Engineer: What about that phenylalanine on the strand near the target's N terminus? The target is a Rhizobium leguminosarum metalloprotease: MNVTPAFAFYDEENAQASPDINPRVAGTWGTVLFGRPLFRKEMEVQDKTGLTVIAIIAHEFAHIHQYALNLDKELLEGQPTVKRLELHADILAGFFLGARKREAPSLSMYSAGEVFNRIGDSKFTDRNHHGTPLERVSASQFGFDRGRTGDYSLDTIVKEGVNYVKDL

Our starting minibinder has 86 residues: MSFRDLFRGSLTTEQLRGLLENLKETAESDKLSSDIKQFEAAILQALYIIVKEGGEEELAAEAVEIMRKYIIPNLDVEEVERRSRR

Computed backbone of the complex, before any changes:
Amino acid sequence: MNVTPAFAFYDEENAQASPDINPRVAGTWGTVLFGRPLFRKEMEVQDKTGLTVIAIIAHEFAHIHQYALNLDKELLEGQPTVKRLELHADILAGFFLGARKREAPSLSMYSAGEVFNRIGDSKFTDRNHHGTPLERVSASQFGFDRGRTGDYSLDTIVKEGVNYVKDL
Amino acid sequence: MSFRDLFRGSLTTEQLRGLLENLKETAESDKLSSDIKQFEAAILQALYIIVKEGGEEELAAEAVEIMRKYIIPNLDVEEVERRSRR
Repeated sequence: MNVTPAFAFYDEENAQASPDINPRVAGTWGTVLFGRPLFRKEMEVQDKTGLTVIAIIAHEFAHIHQYALNLDKELLEGQPTVKRLELHADILAGFFLGARKREAPSLSMYSAGEVFNRIGDSKFTDRNHHGTPLERVSASQFGFDRGRTGDYSLDTIVKEGVNYVKDL
Repeated sequence: MSFRDLFRGSLTTEQLRGLLENLKETAESDKLSSDIKQFEAAILQALYIIVKEGGEEELAAEAVEIMRKYIIPNLDVEEVERRSRR
């Protein structure tokens, strides 16, 4: 499935993913939206590789996959919050960052620990996440470790991620 | 707040050039899985918007070339930029 997203900045201190922005940018499916105030805030950290921004994009790209697979209905069913959906996105974000580190090492000078610190920050990405920092780190580590091996397809980690968040 | 302000405070022209060169070399290596190419496409579009709105026309042209060659052959770059102004 081609889920190459469009990307756009917008004017909130937040990030999100949308399957529904029209007209579509040709050759894309869905849109990652990144708030300009959030971008400024996260890029002001003085020792930057841009990792926080990249990790936020990975998390929103994870939502693009969830929407394309209709996983949002399954992961929200019967749930009082978006916690399962958001932790699943953390698994996929971790997977993307781990696979990126394996496939594109010159772009990926970050450590596993740095990734987990960014994802586990309570101010990372989404005020409505509802997962604890510890839960977010554990979810992202589950994905990251699997992305680094090269032994897992995206379809496999998507399915294992669903089982993971349902068993919490 | 303009993107020129963000650009000045966050990334230098040299850092942006370095990122684009690394992306170009990575895309040319033919080692990227489709999932990672799609992920890089989001990063490249962000980078394109930043360099274009920062007035770095040569870097913007390089970003377009990389995106079209390796990720999105028919990319409408005017639409990419325009969406970020809405």

Analyst: That is target F7, and the binder's third helix lies against it. All structures and binding changes here are computed predictions, not observations.

Engineer: First step, on the binder: L6→M + I49→E?

Analyst: L6 rests on target F39 and R40, I49 on target F7 and F9. The variant is predicted to bind far worse. M6 loses steady contact, while E49 stays against both rings, where burying a charge is probably costly.

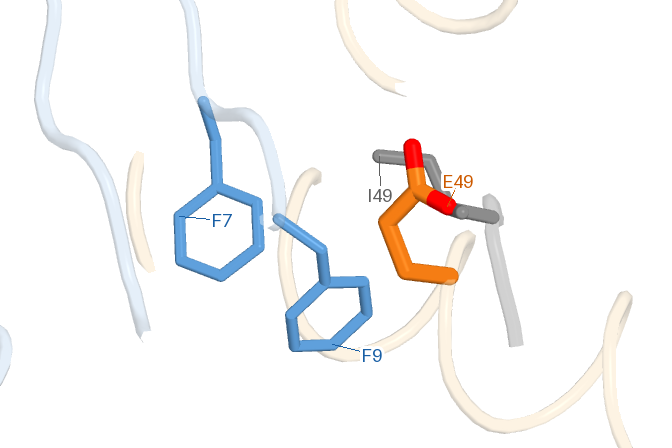
I49→E beside target F7 and F9, with the old side chain gray, the new orange and target residues blue. In every panel, a dashed line is a polar contact in that particular model; the text counts only contacts that most of the models share.

Engineer: F3→M + I49→T?

Analyst: F3 touches target F9 and R36; I49 spans both rings. This underperforms badly in silico. M3 keeps only R36 and T49 only F9, suggesting too little cover for the aromatic patch.

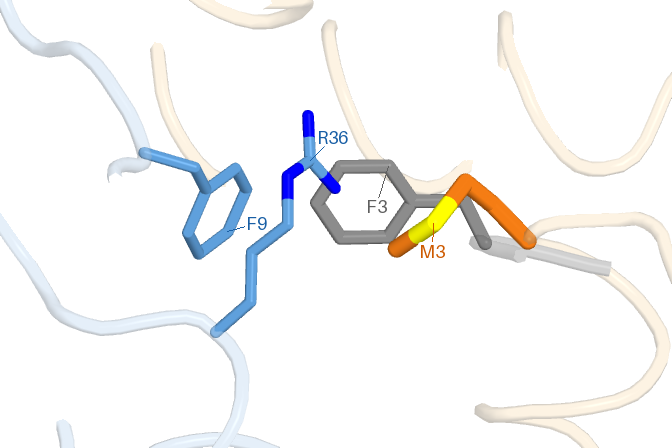
F3→M with target F9 and R36.

Engineer: D35→V + I36→V + A42→G?

Analyst: D35 meets target L154; I36 meets F96, A99, R100 and E103; A42 grazes P5, F7 and I57. By the model, binding is much less likely. V35 moves to F96, which V36 loses. Glycine may also destabilize the third helix.

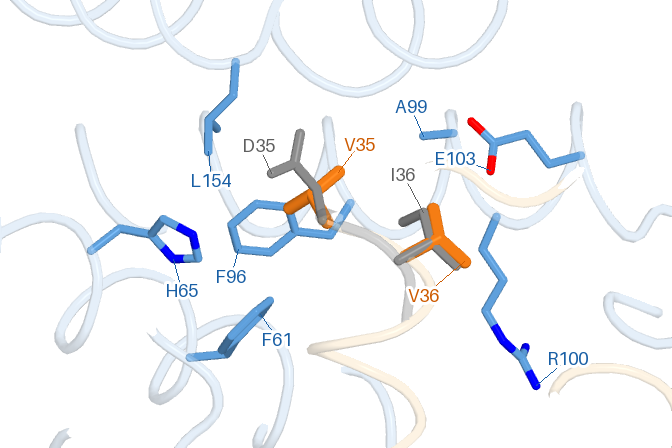
I36→V and D35→V near target F96, R100 and L154.

Engineer: I71→M + V80→A?

Analyst: I71 brushes target T4, and V80 brushes F7 and V25. The pair is predicted to bind worse. M71 has no steady partner and A80 only skims V25, small changes that don't clearly explain the decline.

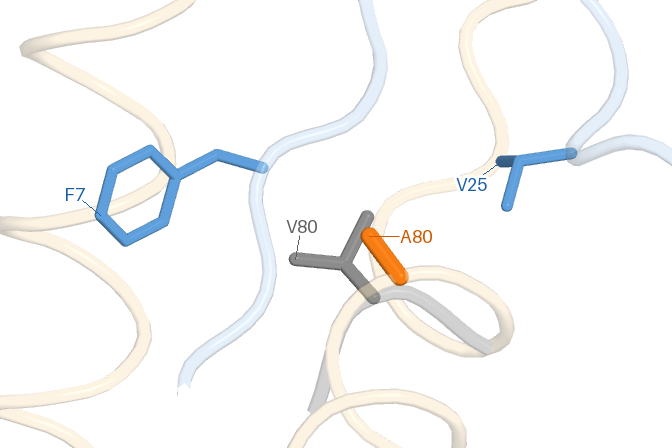
V80→A with target F7 and V25.

Engineer: I36→T + A46→I + S84→K?

Analyst: I36 has its four partners, A46 touches target F7, and S84 hydrogen-bonds with F9 and R36. In silico, this heavily underperforms the parent sequence. I46 adds target F39 and I57, and T36 bonds to E103, but T36 leaves F96 and A99, and K84 loses both bonds. Those losses may outweigh the gains.

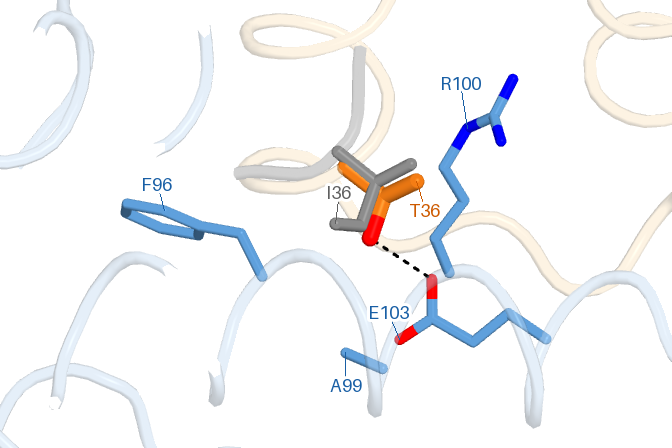
I36→T with target F96, A99, R100 and E103.

Engineer: D5→A + A42→M?

Analyst: Both make only glancing contact, D5 with target R40, A42 with P5, F7 and I57. Predicted binding is far worse. A5 loses touch, while M42 presses into P5, F7, V32, I57 and F61. Binder I49 comes off F7, so methionine may crowd the site.

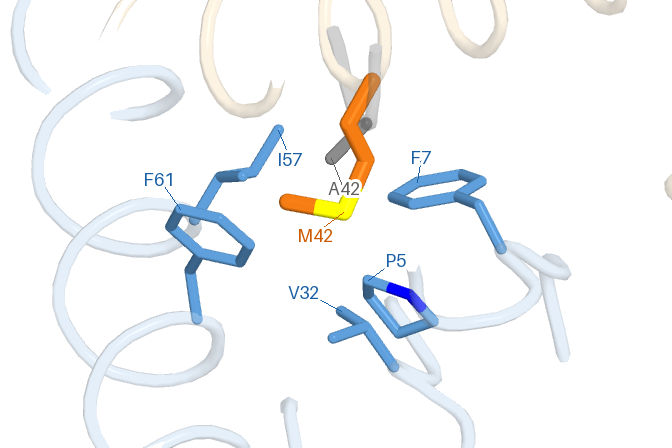
A42→M among target P5, F7, V32, I57 and F61.

Engineer: S34→D + F39→Q + S84→L?

Analyst: S34 has no steady partner, S84 has its two bonds, and binder F39 nestles among target I57, A58, F61, F96, L97 and R100. The variant is far less likely to bind, by the model. The binder shifts, D34 stays unengaged and L84 merely touches F7. Q39 retains A58, F61 and F96, but an amide probably suits that greasy pocket poorly.

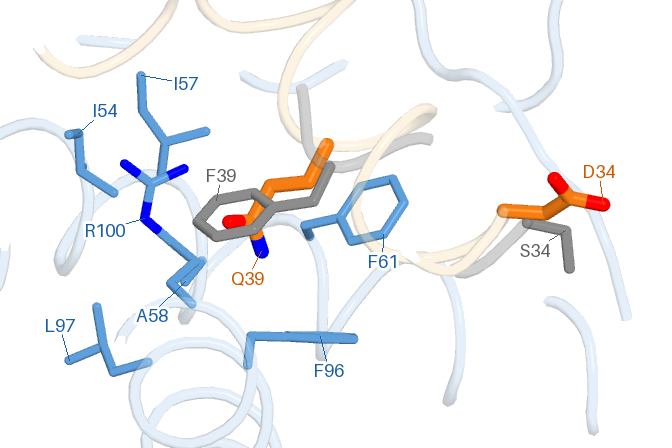
F39→Q and S34→D near target A58, F61 and F96.

Engineer: L32→I + E53→H?

Analyst: L32 leans on target E103, and E53 forms a salt bridge with R36. In silico it performs about the same, so the parent sequence stays. I32 adds A104 and H53 loses the bridge, which seems dispensable.

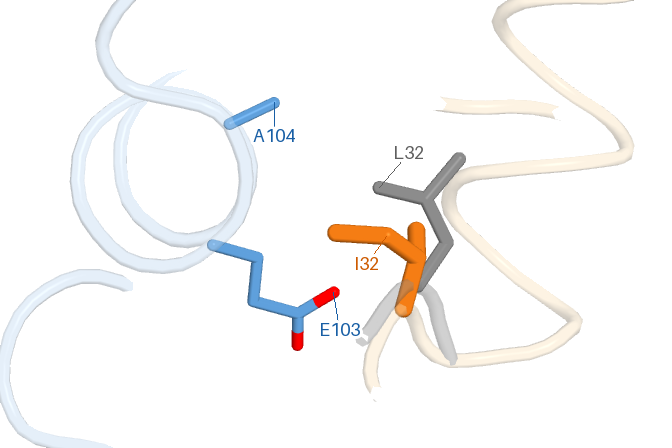
L32→I with target E103 and A104.

Engineer: S33→G + I36→V + I50→M?

Analyst: S33 hydrogen-bonds to target E103, I36 lies against that same helix, and I50 touches target F9 and F39. Predicted binding is about unchanged, and nothing carries forward. G33 loses its bonds, V36 only grazes A99, and M50 keeps F39. Since valine is tolerated here, D35→V or A42→G more likely explains the third step.

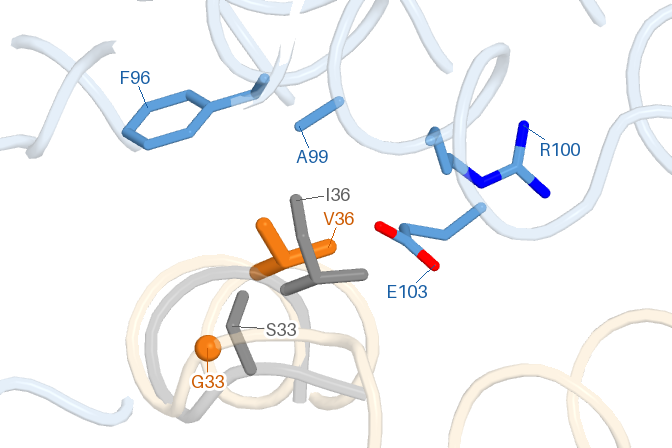
I36→V and S33→G near target F96, A99, R100 and E103.

Engineer: F3→W + D35→E + Q45→K?

Analyst: F3 contacts target F9 and R36, and D35 contacts L154. Q45 lies on A6 and F7, hydrogen-bonding to the P5 and F7 backbone. The model makes binding much less likely. The binder moves, W3 disengages, E35 keeps L154, and K45 retains only the P5 bond. A loosened hold on the strand may be responsible.

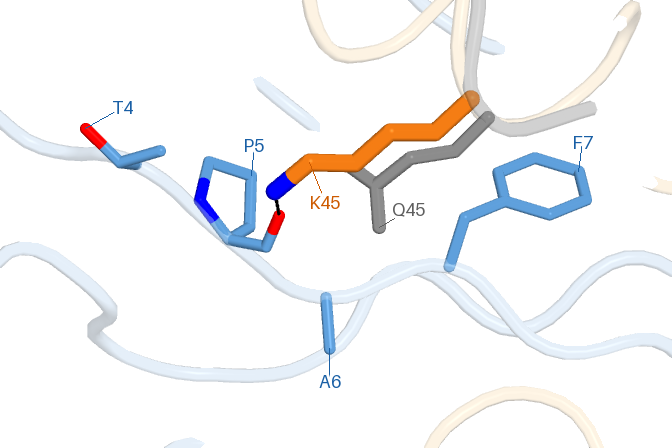
Q45→K with target T4, P5, A6 and F7.

Engineer: L11→I + I49→L?

Analyst: L11 touches target M43; I49 covers F7 and F9. The two designs are about level in silico, so the parent sequence stands. Both replacements keep those partners, plausibly because size and hydrophobicity are conserved.

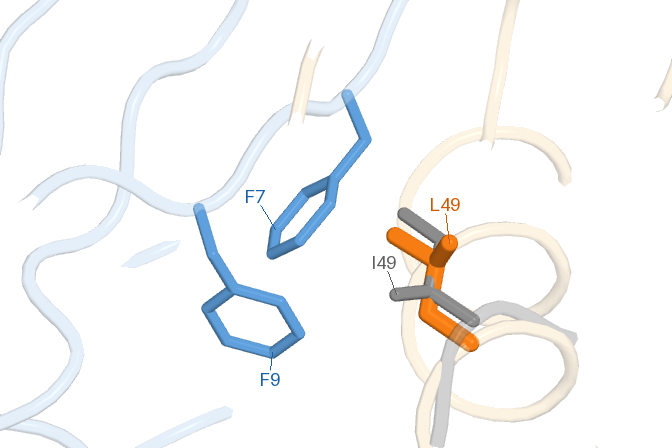
I49→L with target F7 and F9.

Engineer: S10→F + Q45→M?

Analyst: S10 sits by target M43, and Q45 bonds to the P5 and F7 backbone. This is predicted to bind much worse. F10 still meets M43, and M45 lies on A6 and F7 without those bonds. Unpaired backbone groups could be the cost, though F10 may contribute.

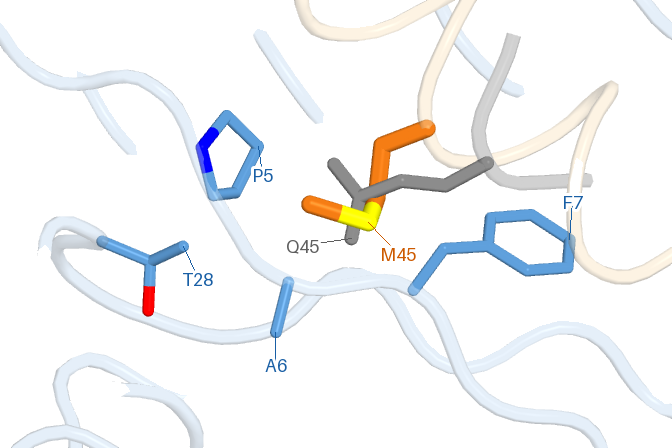
Q45→M with target P5, A6, F7 and T28.

Engineer: L6→I + L11→I + Q45→E?

Analyst: L6 contacts target F39 and R40, L11 contacts M43, and Q45 holds the strand. It underperforms severely in silico. No reliable placement emerges, so new contacts are unknown. I11 is tolerated earlier, leaving I6 and E45 as suspects; glutamate cannot donate a hydrogen bond as glutamine does.

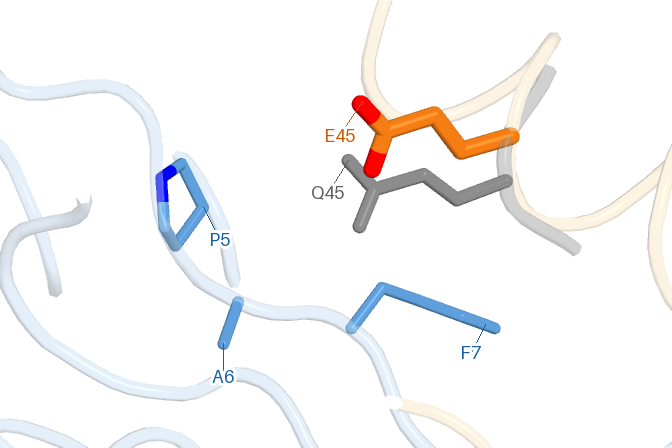
Q45→E with target P5, A6 and F7.

Engineer: A46→Q + I49→L?

Analyst: A46 touches only target F7, and I49 both F7 and F9. This one is predicted to bind better and becomes the parent sequence. Q46 reaches F7, F9 and I57, while L49 keeps both rings. The binder resettles, bringing its second helix onto target F39 and M43. As L49 is neutral alongside I11, glutamine's reach is the likelier cause.

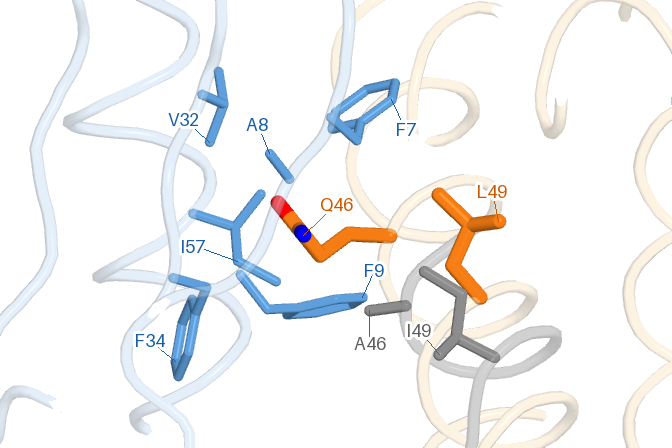
A46→Q and I49→L near target F7, F9 and I57.

Engineer: L16→V + L23→E + F39→L?

Analyst: L16 now touches target F39, and L23 touches I54. Binder F39 sits among target A58, F61, H65, F96 and L154. Against the new parent sequence, binding is far less likely, by the model. The complex is too uncertain to read, but shrinking two hydrophobic side chains and charging another plausibly undermines the packing.

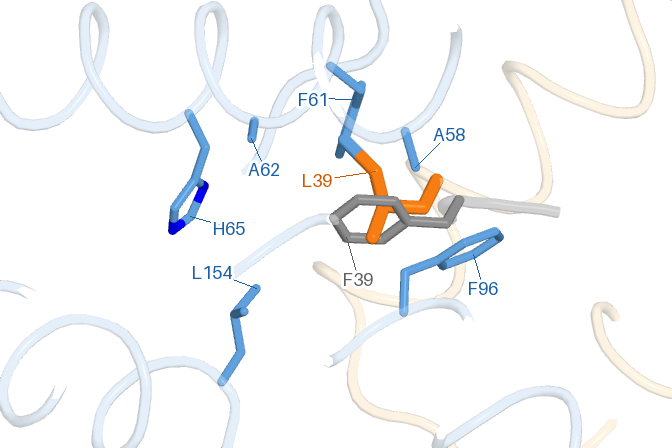
F39→L with target A58, F61, A62, H65, F96 and L154.

Engineer: R83→S + R86→W?

Analyst: R83 lies on target A6 and T28. R86 forms a salt bridge with D20, hydrogen-bonds to T31 and touches V25. The pair underperforms by a wide margin in silico. S83 meets A6 and V25 and bonds to N22 through its backbone; W86 rests on T31 and L33. These apparently fail to replace the arginines' interactions.

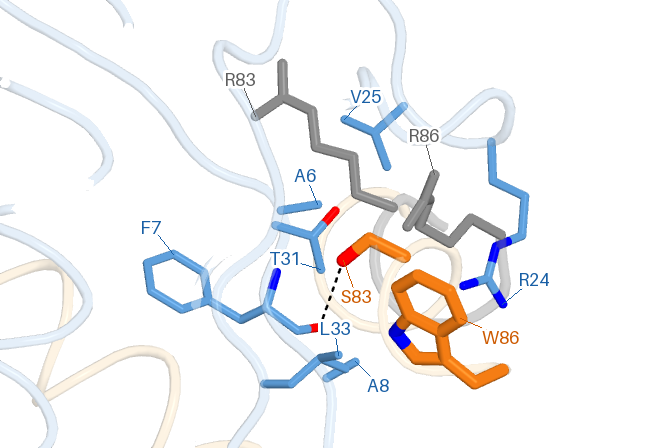
R83→S and R86→W near target A6, V25, T31 and L33.

Engineer: L11→V + K31→S + R85→I?

Analyst: L11 touches target F39 and M43, K31 leans on E103, and R85 has no steady partner. The variant outperforms the parent sequence in silico and replaces it. V11 keeps M43, and S31 hydrogen-bonds to E103. I85 contacts N22 and V25 and pairs its backbone with target F7. Isoleucine's preference for strands may help, though no substitution is isolated.

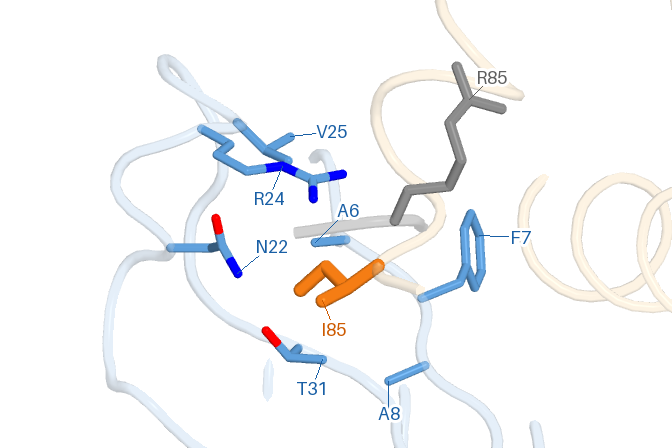
R85→I near target F7, N22 and V25.

Engineer: Which design is best overall?

Analyst: That last one, carrying L11→V + K31→S + A46→Q + I49→L + R85→I. It is predicted to bind better than the start, with a confidently modelled interface: MSFRDLFRGSVTTEQLRGLLENLKETAESDSLSSDIKQFEAAILQQLYLIVKEGGEEELAAEAVEIMRKYIIPNLDVEEVERRSIR

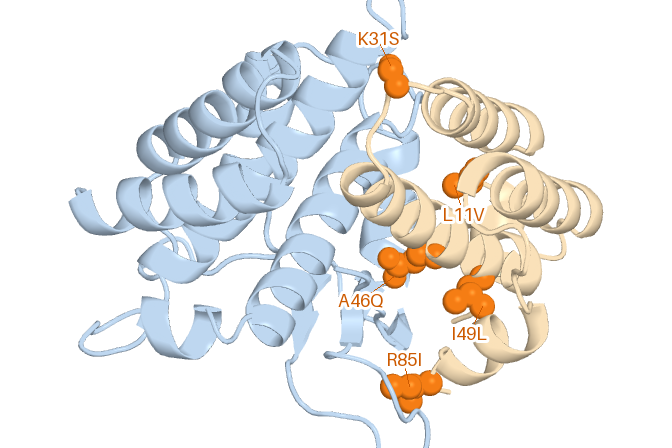
The final complex, target pale blue and binder pale orange, with side chains that differ from the start as orange spheres.

Engineer: So what does this target want?

Analyst: The predictions favor a third helix with phenylalanine at 39, in the pocket around target F61 and F96, and alanine at 42. Against target F7 and F9, they favor glutamine at 45 and 46, and leucine or isoleucine at 49. On the flanks, they favor F3, L6, L16 and L23 for packing, serine at 31 facing target E103, and a tail with isoleucine at 85 and arginines at 83 and 86.

They disfavor designs with a charged or small polar residue at 49, glycine or methionine at 42, or replacements for binder F39, Q45 or S84. Every step combines substitutions, so each single-position preference remains an inference.